The target is a phage tail assembly chaperone from Rhizobium.

Target sequence: MPEEAEPQGWDGYLWRAWNALKFDRNYPGMGGETPISYTAYARYADDHGIRGEEFEFFLKMMQAIDDEWLSWRAEQRRREEEASKNRRNA

Starting nanobody, numbered sequentially along the chain: QVQLQESGGGLVQAGGSLRLSCAASGRTFSLKAMGWFRQAPGKEREFVAAVYDVGGATYNADSVKGRFTISRDNAKNTVSLQMNSLKPEDTAVYYCAASLQYSIYVRDYSYWGQGTQVTVSS

Computed backbone of the complex, before any changes:
């Protein structure tokens, strides 16, 4: 179940926004997932009335969240690569 | 449940530097933000800088960008503010603050230190 659905774990609007946007990027076939685009963040912000200094903070935090996710994904790809090599050598 | 203790304030000449430190104790594992606010005489308390628990992200108010650097030092639960190129307009009481949410707004910070005076003379 998504984290923002848990009763005691209110994620706030940042995690809700990230979950809404997490597929607005390029996916495998180009050397891994790309970051969520600036345009996606800007459109979400417009739709939700996030402007000015609040937008600058929103963008900074969303990119930090996405960077952590991308780092996790890169590590998963590295583990898949090692597993594939091990199968070929066995 | 969180206690904050500032140190490092004082009197300094314009152009000089100071380093503020804030030690947090208690139930700190739930904190999402730690940072600094300041209040000059006759003014509202204002955001200076904060560090967040997402990737070590930081955010600085425009008035201090390029001059102040917030960091989490090697000691756990300690946040430092390196203040360089100090100006008389930086004179204020500086408060360490902590929040259970990601914010730059005074109203969202639940834990506060007693404040430390920083005075910048011309």
């Amino acid at each position: 179940m998504p984290e923002e659905a848990e009763p005691q774990g209110w994620d706030g609007y940042l995690w809700r926004a990230w979950n809404a946007l997490k597929f607005d990027r390029n996916y495998p076939g180009m050397g891994g997932e790309t970051p969520i685009s600036y345009t996606a963040y800007a459109r979400y912000a417009d739709d939700h009335g996030i402007r000015g200094e609040e937008f600058e903070f929103f963008l900074k935090m969303m990119q930090a969240i996405d960077d952590e996710w991308l780092s996790w994904r890169a590590e998963q790809r590295r583990r898949e690569e090692e597993a594939s090599k091990n199968r070929r050598n066995a | 449940q969180v206690q904050l203790q500032e140190s490092g304030g004082g009197l300094v000449q314009a152009g000089g530097s100071l380093r503020l430190s804030c030690a947090a104790s208690g139930r700190t594992f739930s904190l999402k933000a730690m940072g600094w606010f300041r209040q000059a005489p006759g003014k509202e308390r204002e955001f200076v800088a904060a560090v967040y628990d997402v990737g070590g992200a930081t955010y600085n108010a425009d008035s201090v960008k390029g001059r102040f650097t917030i960091s989490r030092d090697n000691a756990k639960n300690t946040v430092s503010l390196q203040m360089n190129s100090l100006k008389p307009e930086d004179t204020a009481v500086y408060y360490c603050a902590a929040s259970l949410q990601y914010s730059i707004y005074v109203r969202d910070y639940s834990y506060w230190g007693q404040g430390t005076q920083v005075t910048v003379s011309s």

All structures and binding effects here are model predictions, not experimental results.

## Variant 1: CDR2 and CDR3

How well does the nanobody bind after changing its tyrosine 52 to leucine, valine 54 to threonine and tyrosine 105 to aspartate? Probably less well than the starting design, which stays the current lead.

In CDR2, Tyr52 originally rests on the target's Phe57 and Met61, and Val54 on its Met61, Ala64 and Ile65. In CDR3, Tyr105 grazes target Glu54. The variant has no reliable pose, but less hydrophobic cover and an acid beside a glutamate are plausible liabilities.

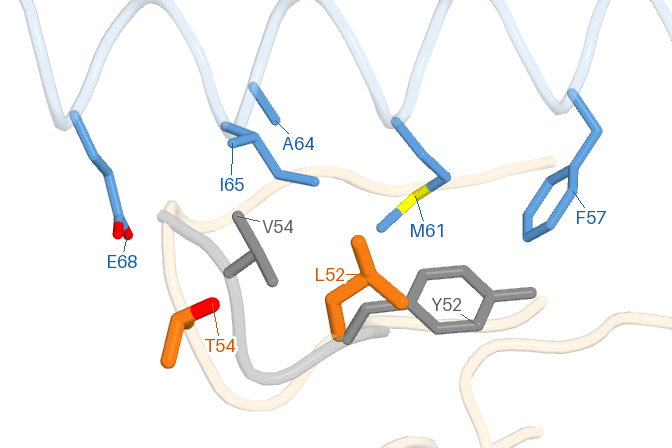
Valine 54 to threonine and tyrosine 52 to leucine, overlaid on the earlier pose near target Phe57, Met61 and Ile65, with old side chains gray, new ones orange and target residues blue. Each close-up shows one of several predicted models, with close polar atoms joined by dashes; the description keeps to bonds found in a majority of the models.

## Variant 2: two tyrosines

Do tyrosine 52 to tryptophan and tyrosine 105 to asparagine make the binder less effective? Yes, predicted binding is weaker.

Again no dependable pose emerges. Tryptophan may fit target Phe57 and Met61 less neatly than tyrosine, though losing the ring at binder position 105 could also matter.

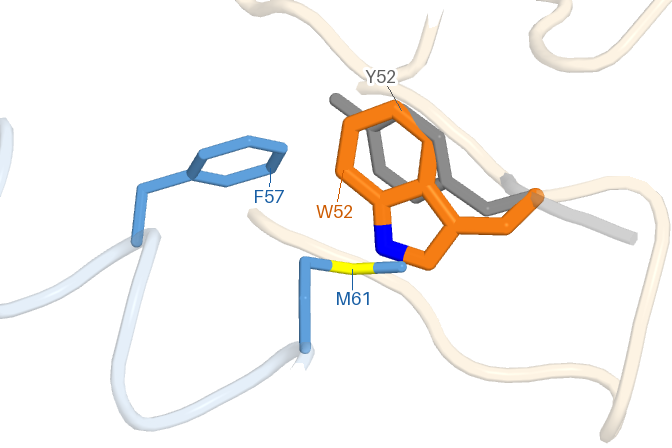
Tyrosine 52 to tryptophan, overlaid on the earlier pose beside target Phe57 and Met61.

## Variant 3: positions 102 and 105

Might tyrosine 102 to leucine with tyrosine 105 to arginine be expected to bind more poorly? No, it should bind better, and it becomes the current lead.

In CDR3, Leu102 keeps tyrosine's contact with target Leu14 and trades Phe57 and Met61 for Ile65. Arg105 lies against target Tyr13 and turns a glancing contact with Glu54 into a salt bridge. Either the aliphatic fit or the charge pairing could help. Elsewhere, binder Tyr59 gains a hydrogen bond to target Glu56, while binder Val54 leaves Met61.

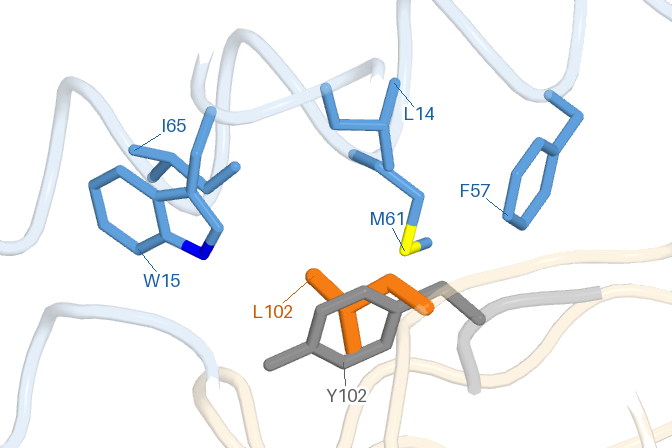
Tyrosine 102 to leucine among target Leu14, Phe57, Met61 and Ile65.

## Variant 4: along CDR2

Is valine 54 to asparagine, threonine 58 to glutamate and tyrosine 59 to aspartate better, worse or a tie? Far worse, the prediction says.

In the current lead, Val54 touches the target's Ala64, Ile65 and Glu68, the backbone of Thr58 hydrogen-bonds to its Lys60, and Tyr59 covers its Glu53, Glu56 and Phe57. The variant cannot be placed confidently. It plausibly suffers from shedding nonpolar surface while bringing acids toward glutamates.

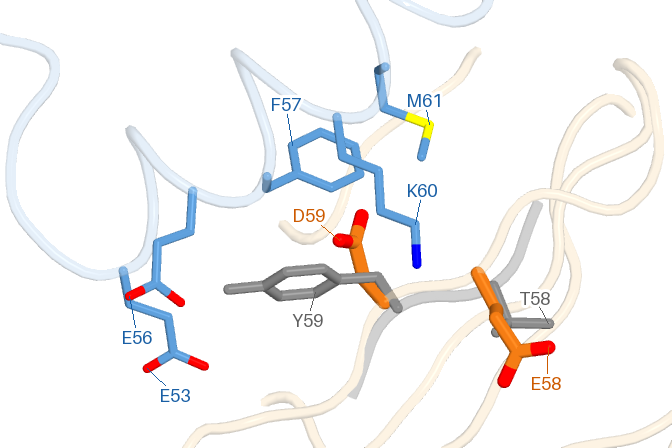
Tyrosine 59 to aspartate and threonine 58 to glutamate, overlaid on the earlier pose near target Glu53, Glu56, Phe57 and Lys60.

## Variant 5: neighbors in CDR3

How does binding fare after serine 103 to glycine and isoleucine 104 to alanine? It is probably much weaker.

Ile104 sits against target Phe57, which Ser103 only brushes. No convincing pose remains, perhaps because alanine covers too little of the ring or glycine loosens the loop.

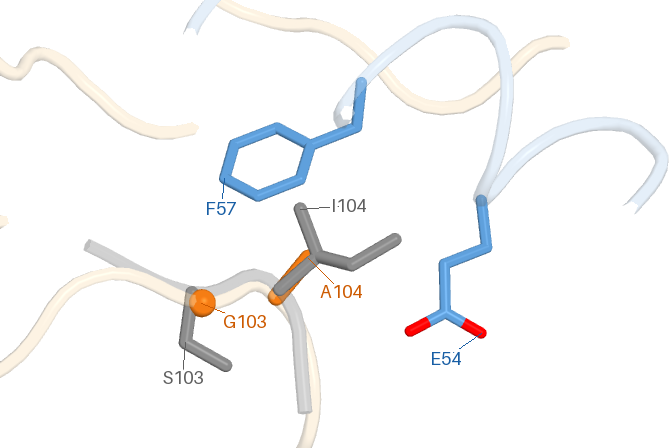
Isoleucine 104 to alanine and serine 103 to glycine, overlaid on the earlier pose near target Glu54 and Phe57.

## Variant 6: CDR1 and CDR3

Do serine 30 to isoleucine and isoleucine 104 to methionine make the binder less effective? No, it is predicted to be more effective, and both are carried forward.

Met104 keeps the contact with target Phe57 and adds Glu53, perhaps thanks to its longer, flexible chain. Position 30 in CDR1 has no lasting contact either way, although its effect is not isolated. Binder Gln101 also settles onto target Gly12, and binder Tyr59 loses its hydrogen bond to Glu56.

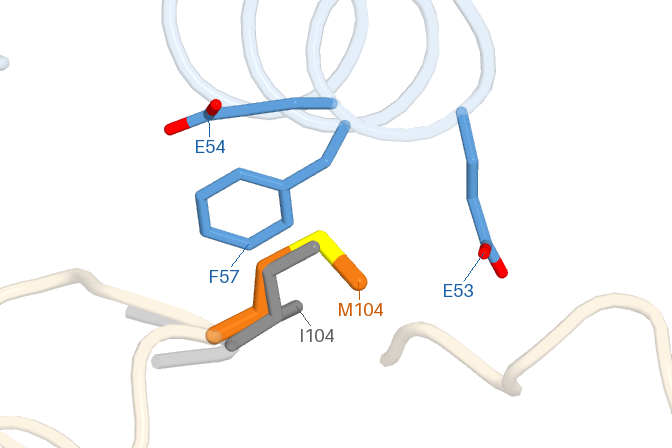
Isoleucine 104 to methionine beside target Glu53, Glu54 and Phe57.

## Variant 7: positions 55, 59 and 100

Should we expect poorer binding from glycine 55 to arginine, tyrosine 59 to phenylalanine and leucine 100 to arginine? No, binding should improve, and this becomes the current lead.

In CDR2, Gly55 offered only a backbone hydrogen bond to target Glu68. Arg55 lies along Ala64, Asp67 and Glu68, forming a salt bridge with Asp67. Phe59 still covers target Glu53, Glu56 and Phe57, but gives up a hydrogen bond to the Glu53 backbone.

In CDR3, Leu100 merely skimmed target Gly9, whereas Arg100 meets Gln8 and hydrogen-bonds to the backbone of Glu4. Positive charge plausibly suits this acidic surface, but no one substitution can take the credit.

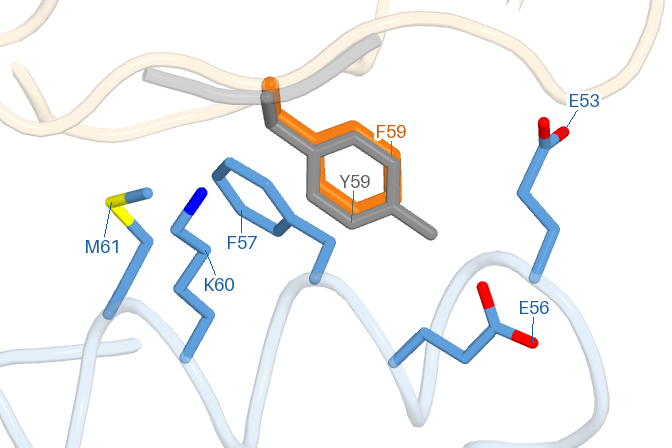
Tyrosine 59 to phenylalanine near target Glu53, Glu56 and Phe57.

## Variant 8: positions 30 and 105

Better, worse or a tie for isoleucine 30 to threonine with arginine 105 to tyrosine? A predicted tie, so the current lead stays.

Position 30 remains out of steady contact. Tyr105 touches target Tyr13 and Glu54, with a hydrogen bond replacing the salt bridge, so the charge seems dispensable here. Binder Arg55, Ala57 and Gln101 each lose a packing contact at no evident cost.

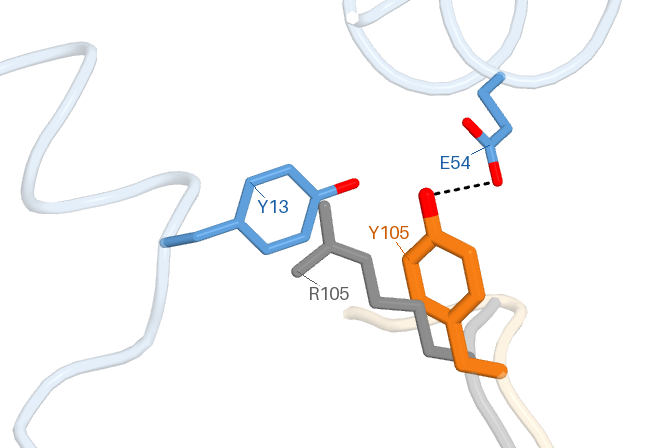
Arginine 105 to tyrosine beside target Tyr13 and Glu54.

## Variant 9: positions 58, 100 and 103

How well does it bind after threonine 58 to valine, arginine 100 to tyrosine and serine 103 to threonine? Probably about as well as before, and none is adopted.

Val58 keeps the hydrogen bond to target Lys60, which needs only backbone. Thr103, like serine, grazes target Tyr13 and Phe57. Tyr100 loses the bond to target Glu4 and only brushes Gln8 and Gly9, suggesting arginine is not essential. Binder Met104 adds a contact with target Glu54.

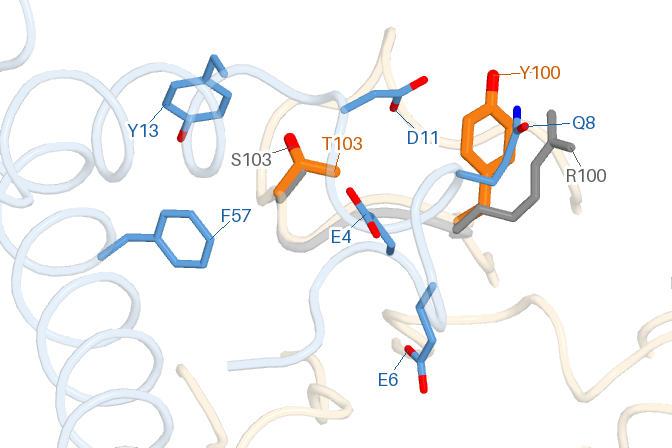
Arginine 100 to tyrosine and serine 103 to threonine near target Glu4, Gln8, Tyr13 and Phe57.

## Variant 10: neighbors in CDR2

Do valine 54 to glutamate and arginine 55 to histidine weaken the binder? Yes, according to the model.

The binder's new Glu54 retains target Ala64 but loses Ile65 and puts a negative charge near Glu68. His55 touches only target Glu68, without the Asp67 salt bridge. Repulsion and lost packing probably combine, as binder Leu102 also leaves Ile65.

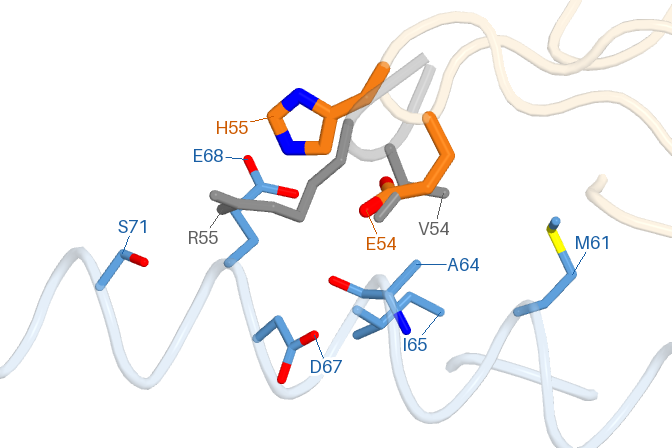
Valine 54 to glutamate and arginine 55 to histidine near target Ala64, Ile65, Asp67 and Glu68.

## Variant 11: positions 100 and 103

Might arginine 100 to histidine with serine 103 to isoleucine bind more poorly? Yes, poorer binding is expected.

His100 holds neither of arginine's partners, target Glu4 and Gln8. Ile103 presses on target Tyr13, while binder Arg105 loses that contact, so the bulkier residue may displace it. Binder Arg55 gains a hydrogen bond to target Ser71, apparently too little to compensate.

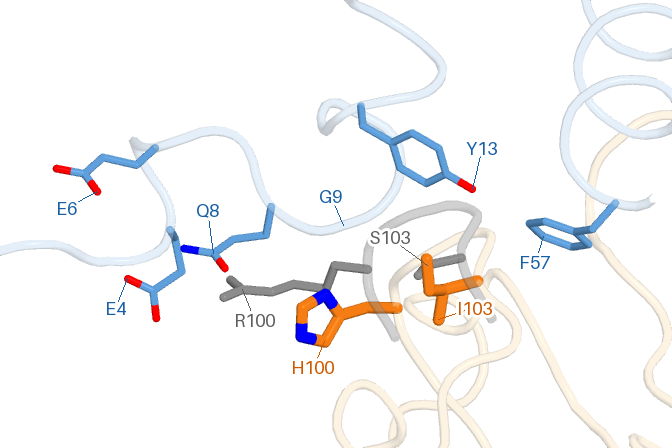
Arginine 100 to histidine and serine 103 to isoleucine near target Glu4, Gln8 and Tyr13.

## Variant 12: positions 58 and 104

Where does threonine 58 to proline with methionine 104 to arginine land: better, worse or level? Far worse in the prediction, with no trustworthy pose.

Proline lacks an amide hydrogen and restricts the backbone, which could disrupt the bond to target Lys60. Arginine puts a charge where methionine covered target Glu53 and the hydrophobic Phe57. Either could be responsible.

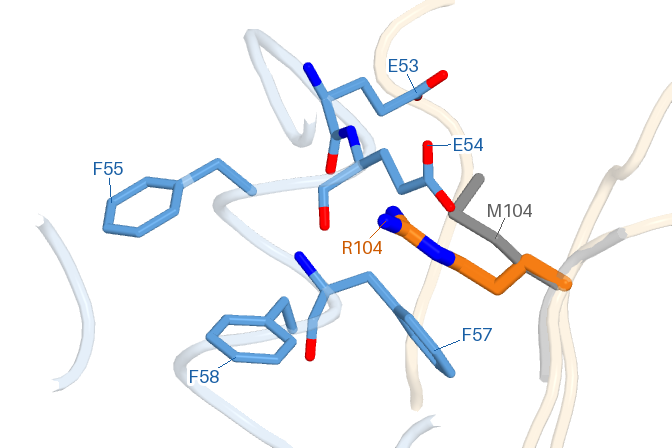
Methionine 104 to arginine, overlaid on the earlier pose near target Glu53, Glu54 and Phe57.

## Variant 13: positions 52, 100 and 101

How is binding after tyrosine 52 to leucine, arginine 100 to threonine and glutamine 101 to leucine? Probably weaker than before.

Leu52 still touches target Phe57 and Met61, though binder Ala57 slips off Met61. Thr100 loses target Glu4 and Gln8. Leu101 meets target Asp11 where glutamine met Gly12, and a nonpolar chain offers that acid little.

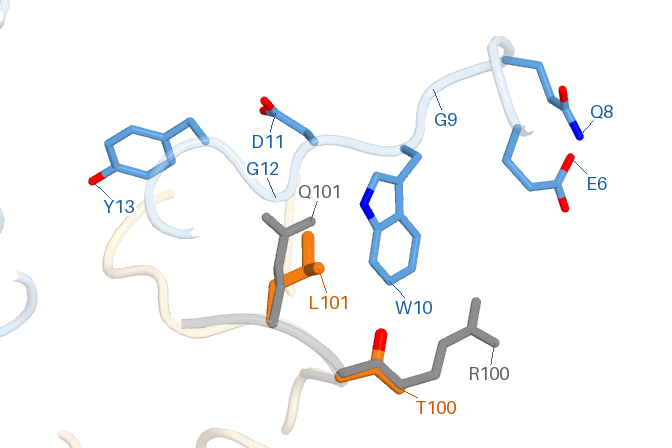
Arginine 100 to threonine and glutamine 101 to leucine near target Gln8, Asp11 and Gly12.

## Variant 14: positions 55 and 103

Do arginine 55 to lysine and serine 103 to glycine make the binder less effective? Yes, the model expects so.

Lys55 preserves the salt bridge to target Asp67 and the contact with Glu68, but misses Ala64. Gly103 skims target Trp10 and Phe57, where serine skimmed Tyr13 and Phe57. Binder Ala57, Gln101 and Leu102 all lose contacts, so a looser CDR3 may matter as much as the lysine.

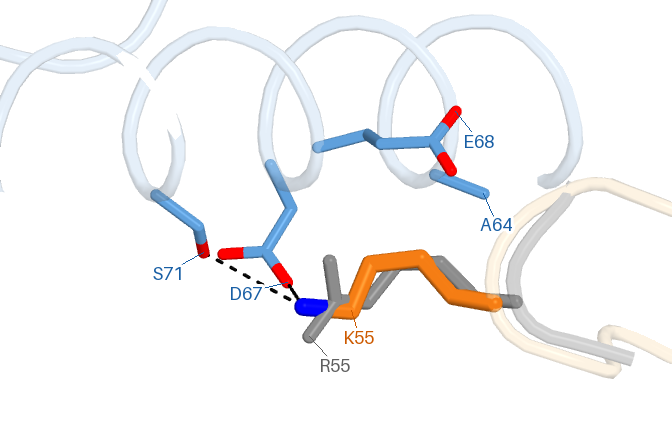
Arginine 55 to lysine beside target Ala64, Asp67 and Glu68.

## Variant 15: positions 100 and 102

Would arginine 100 to aspartate with leucine 102 to serine be expected to bind less well? Yes, binding should be poorer.

Asp100 finds no stable partner near the target's acidic N-terminal stretch. Ser102 only grazes target Tyr13, Leu14 and Phe57, and is probably too small and polar to replace leucine against Leu14 and Ile65.

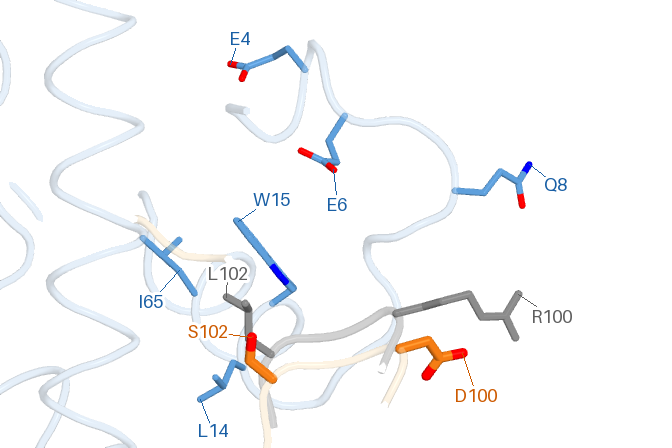
Arginine 100 to aspartate and leucine 102 to serine near target Glu4, Gln8, Leu14 and Ile65.

## Variant 16: three sites in CDR2

Are tyrosine 52 to glutamate, valine 54 to asparagine and arginine 55 to asparagine together better, worse or a tie? Far worse, as modelled.

Binder positions 52 and 54 lose steady contact, and Asn55 only brushes target Ala64, Ile65 and Glu68, with no salt bridge. The pose shifts, bringing binder Phe59 and Leu102 onto target Met61. Polar side chains seem poorly suited to this hydrophobic helix face.

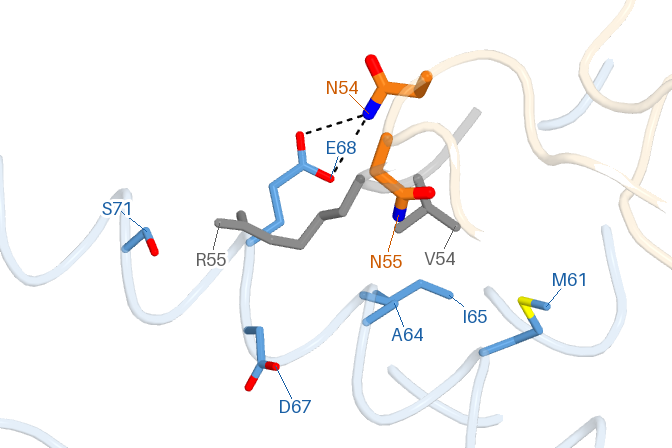
Arginine 55 to asparagine and valine 54 to asparagine near target Ala64, Ile65, Asp67 and Glu68.

## Variant 17: positions 52, 54 and 104

How well does it bind after tyrosine 52 to tryptophan, valine 54 to arginine and methionine 104 to isoleucine? Probably far less well.

Trp52 retains target Phe57 and Met61, and Ile104 touches target Glu53, Glu54 and Phe57. Arg54 trades valine's packing for a salt bridge to target Glu68. The pose moves, and binder Arg55 switches from Asp67 to Glu68 too. Extra charge pairing apparently cannot make up for the altered fit.

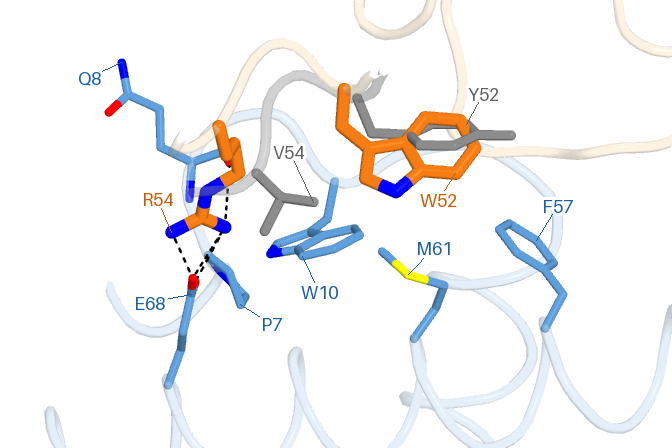
Valine 54 to arginine and tyrosine 52 to tryptophan near target Phe57, Met61 and Glu68, with the old binder overlaid on the new pose.

## Variant 18: two valines

Do tyrosine 52 to valine and arginine 105 to valine reduce the binder's effectiveness? Yes, sharply in the prediction, and no credible pose results.

Valine may be too short to span target Phe57 and Met61 from position 52. At 105, it cannot offer target Glu54 the polar bond that arginine or tyrosine can.

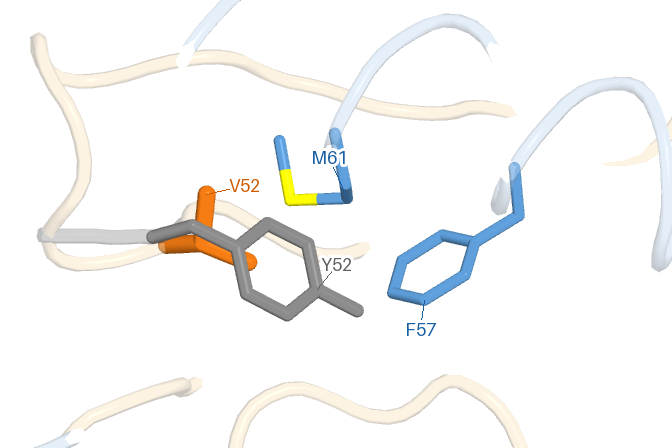
Tyrosine 52 to valine beside target Phe57 and Met61.

## Variant 19: positions 54, 57 and 108

Might valine 54 to histidine, alanine 57 to serine and aspartate 108 to glutamate bind more poorly? Yes, much poorer binding is expected.

His54 keeps target Ala64 and Glu68, hydrogen-bonding to the latter, but loses Ile65, as does binder Leu102. Ser57 only skims target Lys60 and Met61, where alanine nestled against Met61. In CDR3, Glu108 loses aspartate's faint contact with target Tyr13. Lost hydrophobic packing probably outweighs the new bond.

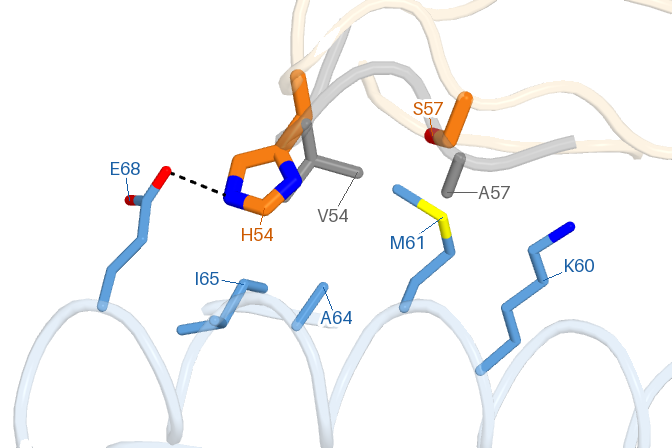
Valine 54 to histidine and alanine 57 to serine near target Met61, Ala64, Ile65 and Glu68.

## What this target wants

The best design is variant 7, which also carries the substitutions from variants 3 and 6. It is predicted to bind far better than the start, with moderate confidence in its interface.

Final sequence: QVQLQESGGGLVQAGGSLRLSCAASGRTFILKAMGWFRQAPGKEREFVAAVYDVRGATFNADSVKGRFTISRDNAKNTVSLQMNSLKPEDTAVYYCAASRQLSMRVRDYSYWGQGTQVTVSS

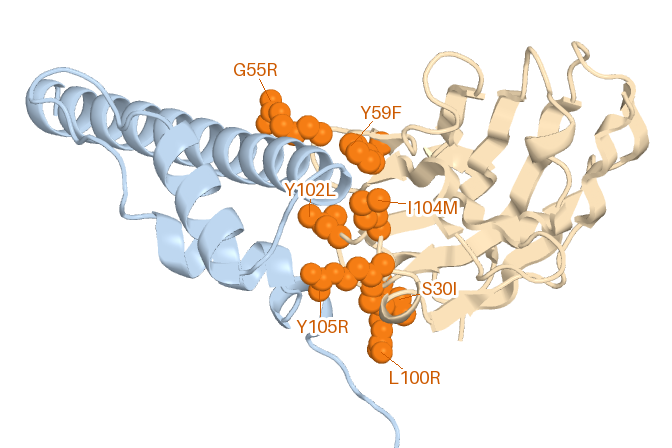
The final complex, with the target pale blue, the binder pale orange and side chains that differ from the start as orange spheres.

The predictions favor nonpolar cover for the target's Leu14, Phe57, Met61, Ala64 and Ile65. On the binder, that means aromatic Tyr52 and Phe59, compact Val54 and Ala57, and aliphatic Leu102 and Met104. Every variant replacing Tyr52 or Val54 fares worse, though always alongside other substitutions.

Around that core, they favor long side chains that can pair with acids: Arg55 for target Asp67, and arginine or tyrosine at 105 for target Tyr13 and Glu54. Binder position 100 accepts arginine or tyrosine, 103 serine or threonine, and 58 threonine or valine, with its backbone bonded to target Lys60. Framework Lys65 adds a salt bridge to target Glu56.

The models disfavor new acids facing the target's glutamates, glycine at binder position 103, proline at 58, and trading the hydrophobic core for polar contacts, even when that gains a hydrogen bond or salt bridge.